The target is a STAS-like domain-containing protein from Comamonadaceae, and the binder is a nanobody of 115 residues. The site is a mostly helical surface where hydrophobic side chains lie beside polar and charged ones. All structures and binding effects described here are inferred by computation, not observed in experiments.

Target sequence: MMSLTQLSLHQLALGPSGQGSALGSRARAVGLRRQVEAALEEGSKVVLDFDGVQATQSFVDELIGVVVLERGPDVLRQVSFKRCSTDMKAIVSFVVSDRAKQHLASLA

Starting nanobody: QVQLVESGGGLVQAGGSLRLSCAASGFTISYGIVYWYRQAPGKEREWVAAIFVFMNSTEYADSVKGRFTISRDNAKNTVYLQMNSLKPEDTAVYYCYVLTVDEYWGQGTQVTVSA

Folding the sequences together gives this model.
């Protein structure tokens, strides 16, 4: 039976007080990435919910870019991106495209 | 070798339909953004539609909402623009633009809608 892991990113992108991206968001991106990695190792689907989130490119890269780089872009079959603004979709697409290209180049 | 090729343009009467294709070879579009632009004679190039490919998320200019639908076929490395209820005002050269870490432009396909 496939399980589902849903991660709400709202509070991390806004910081503890909700005042926008905080300096602590990098450490939380690493923590969330480890949850994503654990779920992927178990064969679970992961839902990344970006409701109200304006994360930086570096946050997105740490969260999912590193995973794509290390494991390859096929992991994205187990990952869904929900409620992204247009700007967030562009950032996610850029990060994923860049890291997928790097992963595939490393296999050559 | 890298190629981005549009096809499916032509002459159609108002109210008709056309399906444009944007096929890539030599690179994958699966993780990028594919835009459709158009340029009518004497006018600036304007954005028509976009798809964030792996998310299968689409966006449309107000002038085409409800009439145009963008879709993907990742197995064929191809994006489509289904254009319905065509109007003479839709007459233009349609360009496919793909943004990954690199950018790629197609050479364009002519769409002509007669009254």
């Amino acid at each position: 039976m496939m399980s589902l892991t849903q991660l709400s990113l709202h509070q991390l992108a806004l910081g503890p007080s909700g005042q926008g991206s905080a300096l602590g968001s990098r450490a939380r991106a690493v923590g969330l990435r480890r949850q994503v990695e654990a779920a992927l190792e178990e064969g679970s689907k992961v839902v990344l919910d970006f409701d109200g989130v304006q994360a930086t490119q570096s946050f997105v890269d740490e969260l999912i870019g590193v995973v794509v780089l290390e494991r390859g872009p096929d992991v994205l079959r187990q990952v869904s991106f929900k409620r992204c603004s247009t700007d967030m979709k562009a950032i996610v697409s850029f990060v994923v495209s860049d890291r997928a290209k790097q992963h595939l180049a490393s296999l050559a | 070798q890298v190629q981005l090729v549009e096809s499916g343009g032509g002459l159609v009467q108002a109210g008709g339909s056309l399906r444009l294709s944007c096929a890539a070879s030599g690179f994958t579009i699966s993780y990028g953004i594919v835009y459709w632009y158009r340029q009518a004679p004497g006018k600036e190039r304007e954005w028509v539609a976009a798809i964030f490919v792996f998310m299968n998320s689409t966006e449309y200019a107000d002038s085409v909402k409800g009439r145009f639908t963008i879709s993907r076929d990742n197995a064929k490395n191809t994006v489509y623009l289904q254009m319905n209820s065509l109007k003479p005002e839709d007459t233009a050269v349609y360009y496919c633009y793909v943004l990954t870490v690199d950018e790629y432009w197609g050479q364009g396909t002519q769409v002509t809608v007669s009254a």

Residues are numbered sequentially along each chain, not by an antibody convention. The starting nanobody meets the target with Y31 and I33 of CDR1, with F52, F54, M55, S57 and E59 of CDR2, and with V101 and D102 of CDR3. Every replacement is made in the binder, and each mutant is compared with the baseline, the best design up to that point.

The first mutant is Y31W. The tyrosine lies against target P73, L76, V96, S97 and A100. With this change, the binder's predicted hold is looser, and the starting design remains the baseline. Tryptophan reaches target L104 but loses L76, which suggests that the larger ring sits differently in this hydrophobic patch and fits it less well.

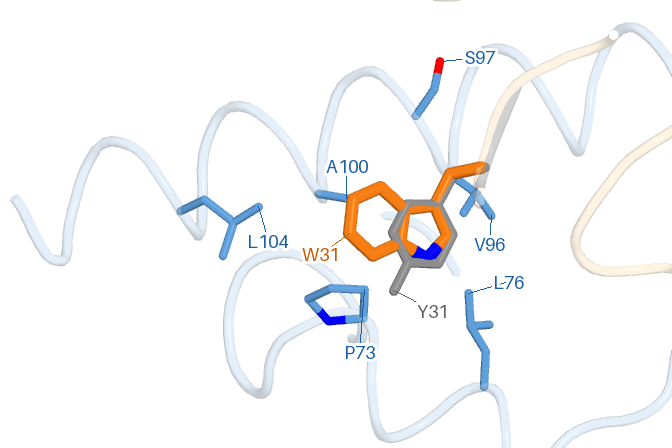
Y31W beside target P73, L76, V96, S97, A100 and L104, with the old side chain in gray, the new one in orange and target residues in blue. Each close-up shows one of several predicted models, with close polar atoms joined by dashes; a bond that most other predictions lack is treated as absent in the text.

E103S replaces a CDR3 glutamate that has no lasting contact with the target. The mutant is predicted to be a far weaker binder and is set aside. It has no reliable placement on the target, a result that direct contacts do not explain.

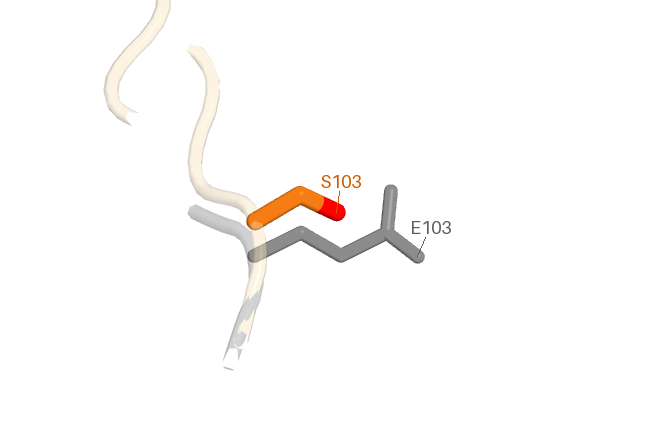
E103S, with no target residue near enough to draw.

S57D replaces a serine that touches target K89 and forms a hydrogen bond with it. The S57D form is expected to grip the target more tightly, and it becomes the baseline. Aspartate stays against K89 and makes a salt bridge in place of the hydrogen bond. A negative charge beside this positive lysine is the likely benefit.

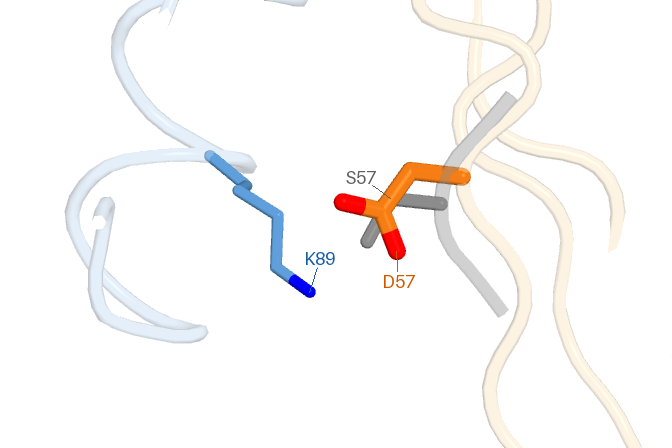
S57D beside target K89.

I33R/T100A alters two loops. Binder I33 rests on target A90 and S93, while binder T100 only grazes target F94 and S97. Computed binding decreases sharply, and neither replacement is kept. No dependable complex emerges. A long, charged arginine may be hard to accommodate against the target helix, but its effect cannot be separated from that of T100A.

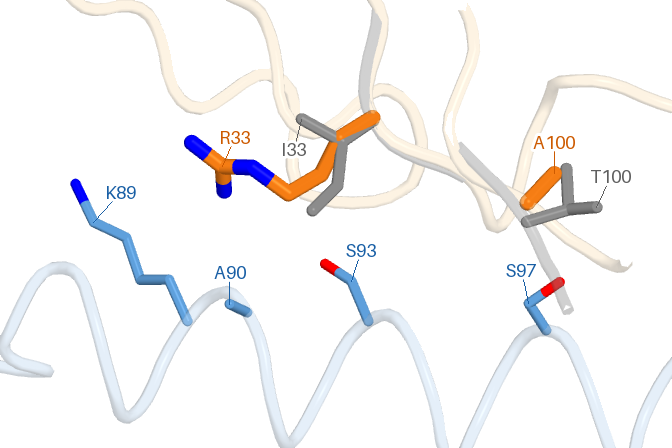
I33R/T100A laid onto the baseline's pose, with target K89, A90, S93 and S97.

I33D/D57Y changes the same isoleucine, next to target A90 and S93, along with the aspartate paired with target K89. The modelled hold is much looser, so the baseline stands. The mutant's position on the target is uncertain. Putting a charge into a packed position and removing one beside K89 are both plausible causes.

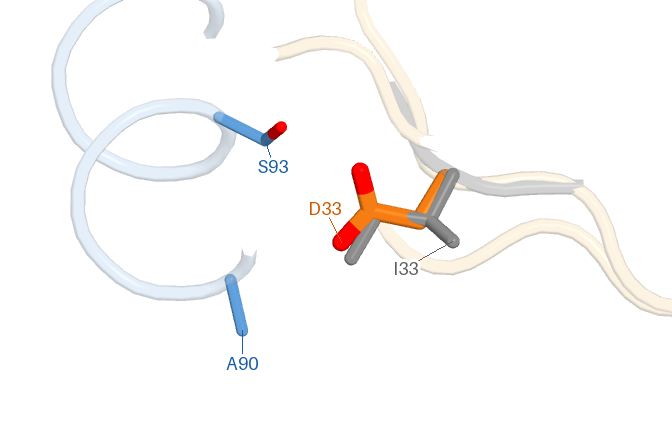
I33D from the double mutant, laid onto the baseline's pose near target A90 and S93.

S30A removes the hydroxyl from a CDR1 serine that does not steadily touch the target. This mutant is a stronger binder in the prediction, and the baseline now carries S30A/S57D. Alanine makes no steady contact either, so the interface offers no direct explanation. An effect on the shape of the loop bearing Y31 is one possibility.

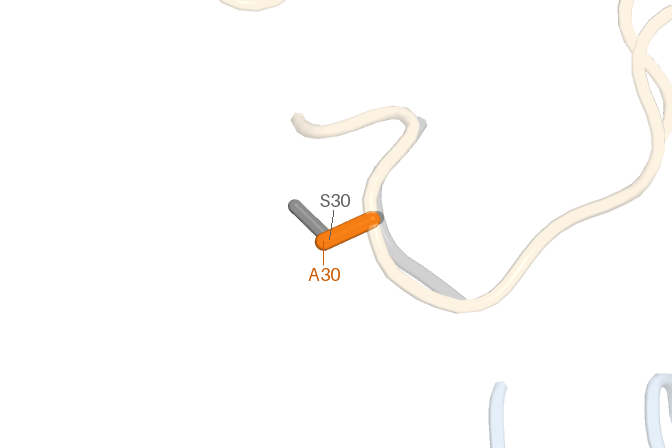
S30A, with no target residue close enough to show.

V101G removes a binder side chain that, in the current baseline, lies against target F94, D98 and K101. The glycine form is predicted to grip far less tightly and is dropped. Only a glancing contact with target S97 is left at this position. Valine probably supplies useful nonpolar packing against the aromatic ring and the lysine's carbon chain, and glycine may also make CDR3 more flexible.

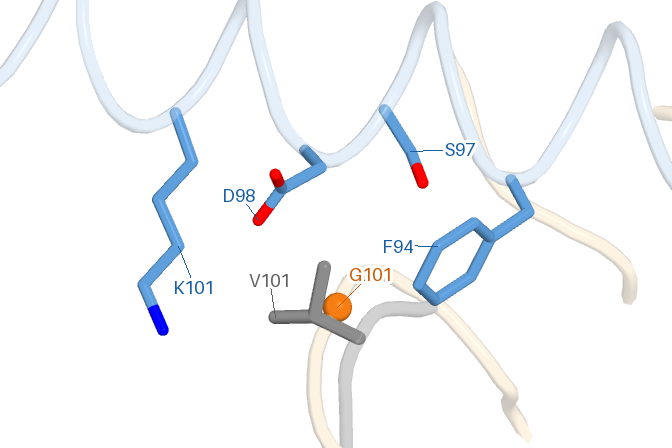
V101G with target F94, S97, D98 and K101.

F52A shortens a phenylalanine that covers target K89 and A90. The predicted change in binding is a large decrease, and F52 stays. The mutant has no well-defined bound arrangement. A methyl group presumably cannot cover the stretch of helix that the ring does.

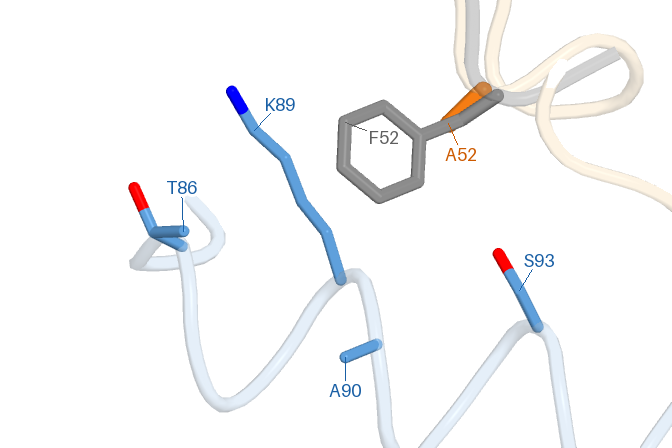
F52A with target T86, K89, A90 and S93.

D57E adds one methylene to the side chain that forms a salt bridge with target K89. The computed hold is about the same, and the baseline keeps aspartate. Glutamate still touches K89, although the salt bridge is absent. A nearby negative charge may therefore matter more than one exact pairing geometry.

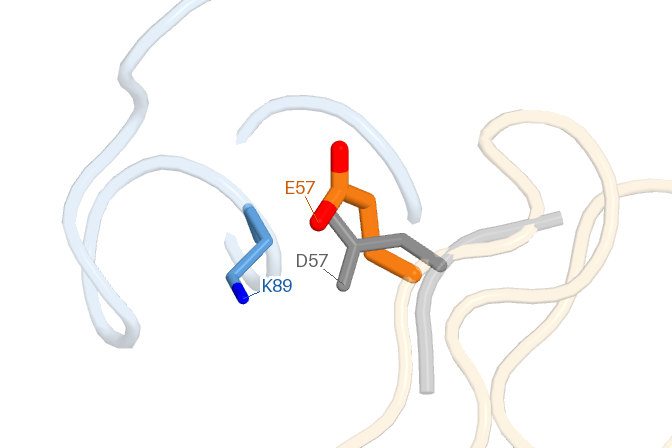
D57E beside target K89.

D102N turns the aspartate that forms a salt bridge with target K101 into a neutral amide. The mutant is expected to bind more weakly and is not retained. Asparagine only brushes K101. Since the two side chains are nearly the same size, the lost charge is the likely cause.

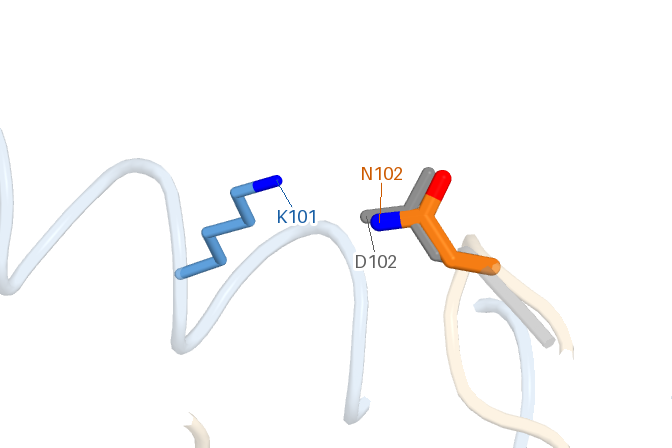
D102N beside target K101.

V34A/E103K replaces two residues, neither in steady contact with the target. This form grips less tightly in the model and is discarded. The new residues also stay off the target, leaving the loss unexplained by contacts. The penalty is smaller than that of E103S on its earlier baseline, which argues against a simple charge explanation at binder position 103.

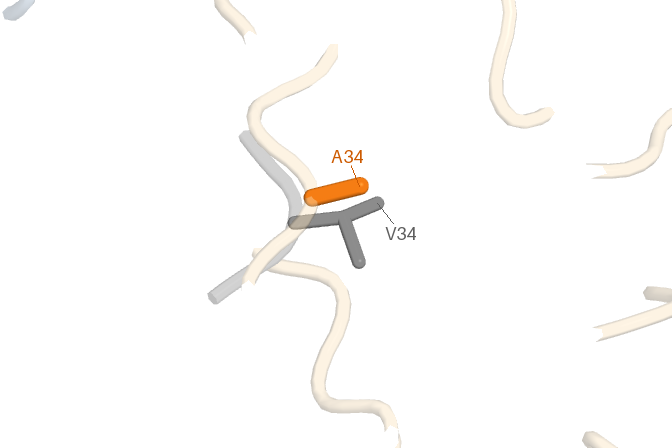
V34A from the double mutant, with no target residue near enough to draw.

D102S puts a small, neutral side chain in place of the aspartate paired with target K101. Predicted binding decreases, and D102 is kept. Serine makes no lasting contact with the target. Two different neutral replacements have now fared worse, strengthening the inference that this salt bridge contributes.

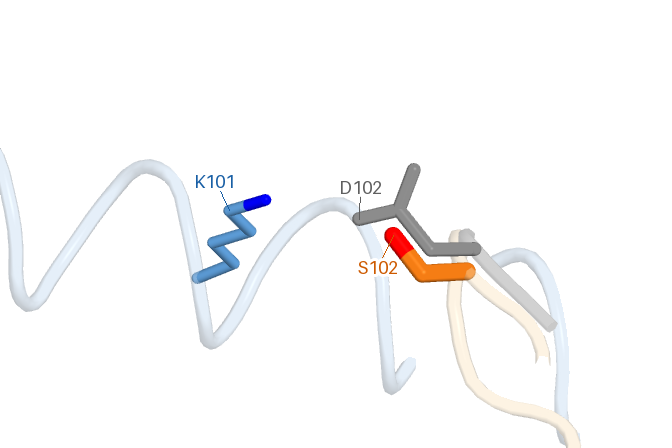
D102S beside target K101.

I33V/L99K trims the isoleucine on target A90 and S93 and replaces a CDR3 leucine that has no steady target contact. The predicted hold is tighter, and both replacements join the baseline. Valine only skims target S93, and the lysine finds no regular partner on the target. The contacts do not account for the gain, and neither replacement can be credited separately.

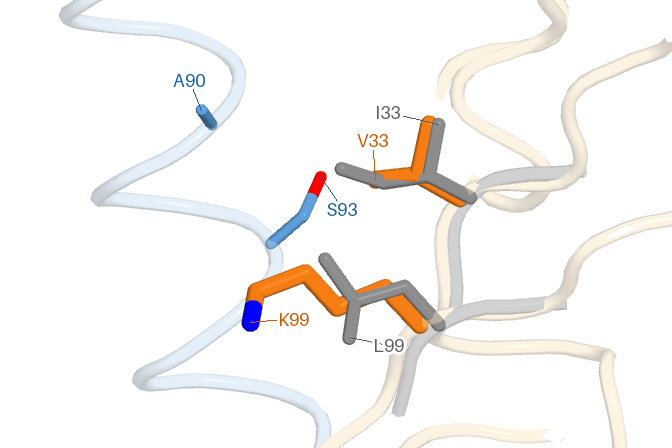
I33V/L99K with target A90 and S93.

F54R replaces a phenylalanine nestled among target L76, F81, V92 and V96. The mutant is computed to be a far weaker binder and is rejected. It cannot be placed on the target with confidence. These neighbors are all hydrophobic, so they probably offer arginine's charged group little compensation for leaving water.

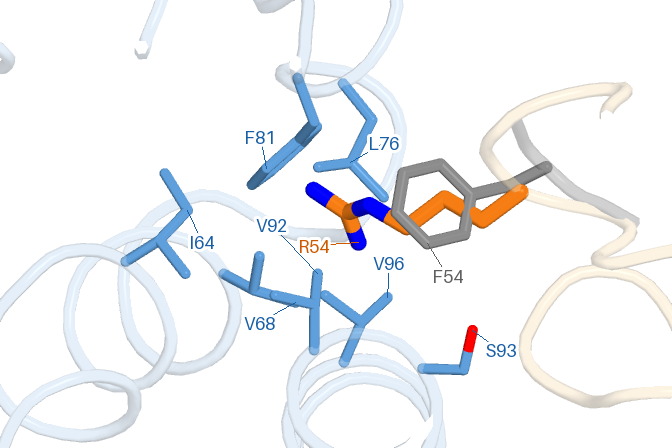
F54R laid onto the baseline's pose, among target residues including L76, F81, V92 and V96.

F52D substitutes an acid for the ring lying on target K89 and A90. The aspartate form is expected to grip much less tightly, and the baseline is unchanged. Its binding geometry is unresolved. Although an acid near K89 suits binder position 57, position 52 appears to need a broad packing surface.

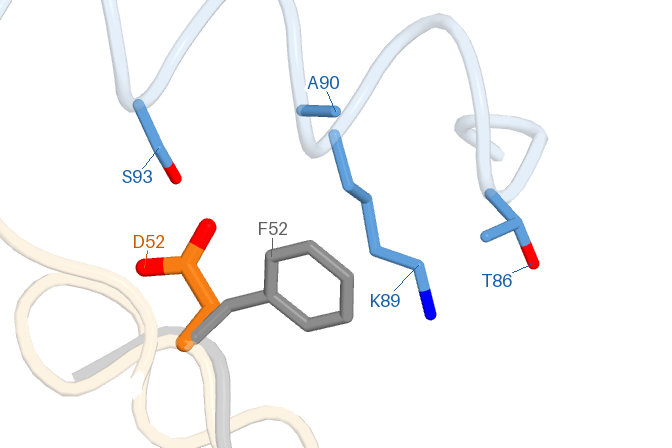
F52D laid onto the baseline's pose, with target T86, K89, A90 and S93.

N56D/D102N adds an acid at a CDR2 position with no steady target contact and neutralizes the one paired with target K101. Modelled binding decreases, so the pair is left behind. Binder D56 gains no stable contact, and N102 makes only faint contact with K101. The result resembles D102N alone, suggesting that preserving net charge does not make up for losing a well-placed one.

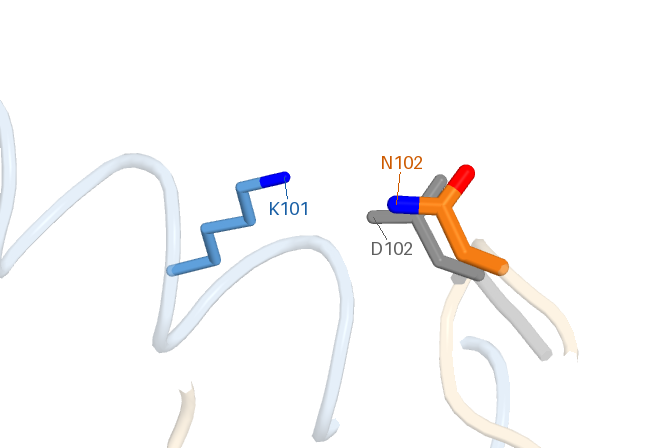
D102N from the double mutant, beside target K101.

Y31F/F52M changes two aromatic residues. The tyrosine contacts target P73, L76, V96, S97 and A100, and the phenylalanine contacts target K89 and A90. The computed hold is far looser, and both original residues stay. There is no trustworthy bound structure, and this mutant alone cannot distinguish the loss of the hydroxyl at 31 from the loss of the ring at 52.

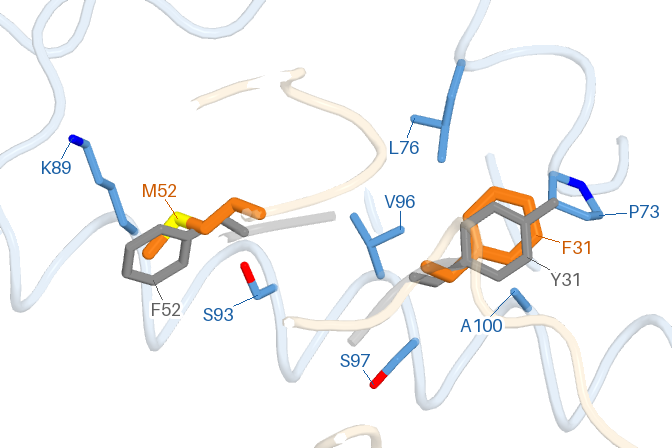
Y31F/F52M with target P73, L76, K89, S93, V96, S97 and A100.

F52M by itself replaces the ring over target K89 and A90 while leaving binder Y31 intact. It is predicted to be a much weaker binder and is not adopted. Again no reliable complex results. F52M is thus sufficient for a large loss, and the effect of Y31F remains unknown. Methionine is hydrophobic but flexible, so phenylalanine's flat, rigid shape probably matters.

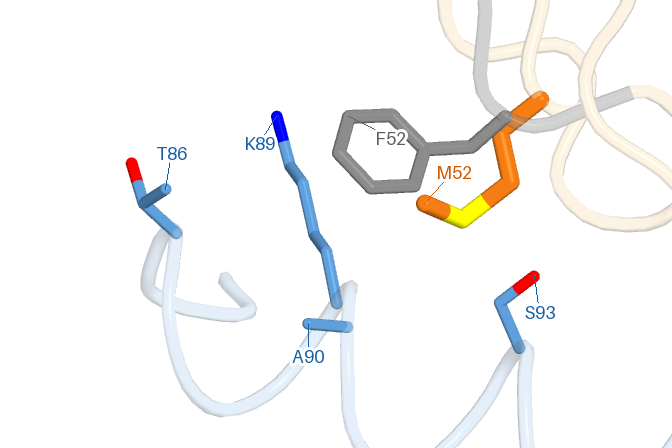
F52M with target T86, K89, A90 and S93.

G32A adds a methyl group to a CDR1 glycine that lightly touches target S97. The alanine form grips far less tightly in the prediction, and glycine is retained. Alanine has no steady target contact, and other loops are affected. Binder F54 gains target S93, but binder F52 loses target A90, binder V101 loses target D98, and binder D102 loses its salt bridge to target K101. Glycine may permit a backbone shape or close approach that seats the whole nanobody.

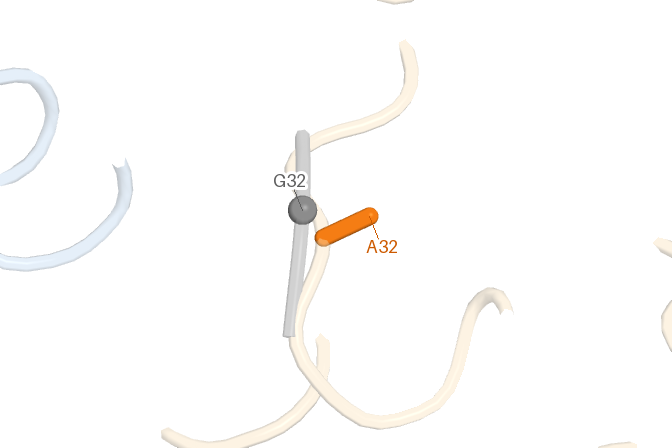
G32A, with no target residue close enough to show.

The best design overall carries S30A/I33V/S57D/L99K. It is predicted to bind far better than the starting nanobody, and its interface is modelled with confidence.

Final nanobody: QVQLVESGGGLVQAGGSLRLSCAASGFTIAYGVVYWYRQAPGKEREWVAAIFVFMNDTEYADSVKGRFTISRDNAKNTVYLQMNSLKPEDTAVYYCYVKTVDEYWGQGTQVTVSA

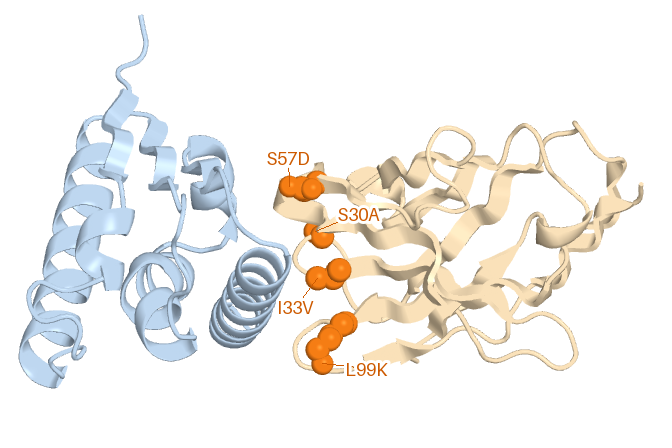
The whole final complex, with the target in pale blue, the binder in pale orange and the side chains that differ from the start as orange spheres.

Against this target, the predictions favor an aromatic core flanked by acids. Binder Y31 covers the patch formed by target P73, L76, V96, S97 and A100. Binder F54 sits among target L76, F81, V92 and V96, and binder F52 lies over target K89 and A90. Further nonpolar packing comes from binder V101, on target F94, D98 and K101, and from binder M55, on target F81, K89 and V92. Among the binder's acids, D57 and E59 pair with target K89, E59 also forms a hydrogen bond with target T86, and D102 pairs with target K101. Glutamate serves about as well at 57. M55 and E59 are never varied, so their roles rest on modelled contacts alone.

The predictions also favor the binder's A30 and its V33/K99 combination, along with keeping G32 and E103, although these residues touch the target little or not at all. They disfavor enlarging Y31 to tryptophan, removing the ring at 52, putting arginine at 54, stripping the side chain from 101 and neutralizing 102. Charged residues at binder position 33 also warrant caution, though that evidence comes only from double mutants.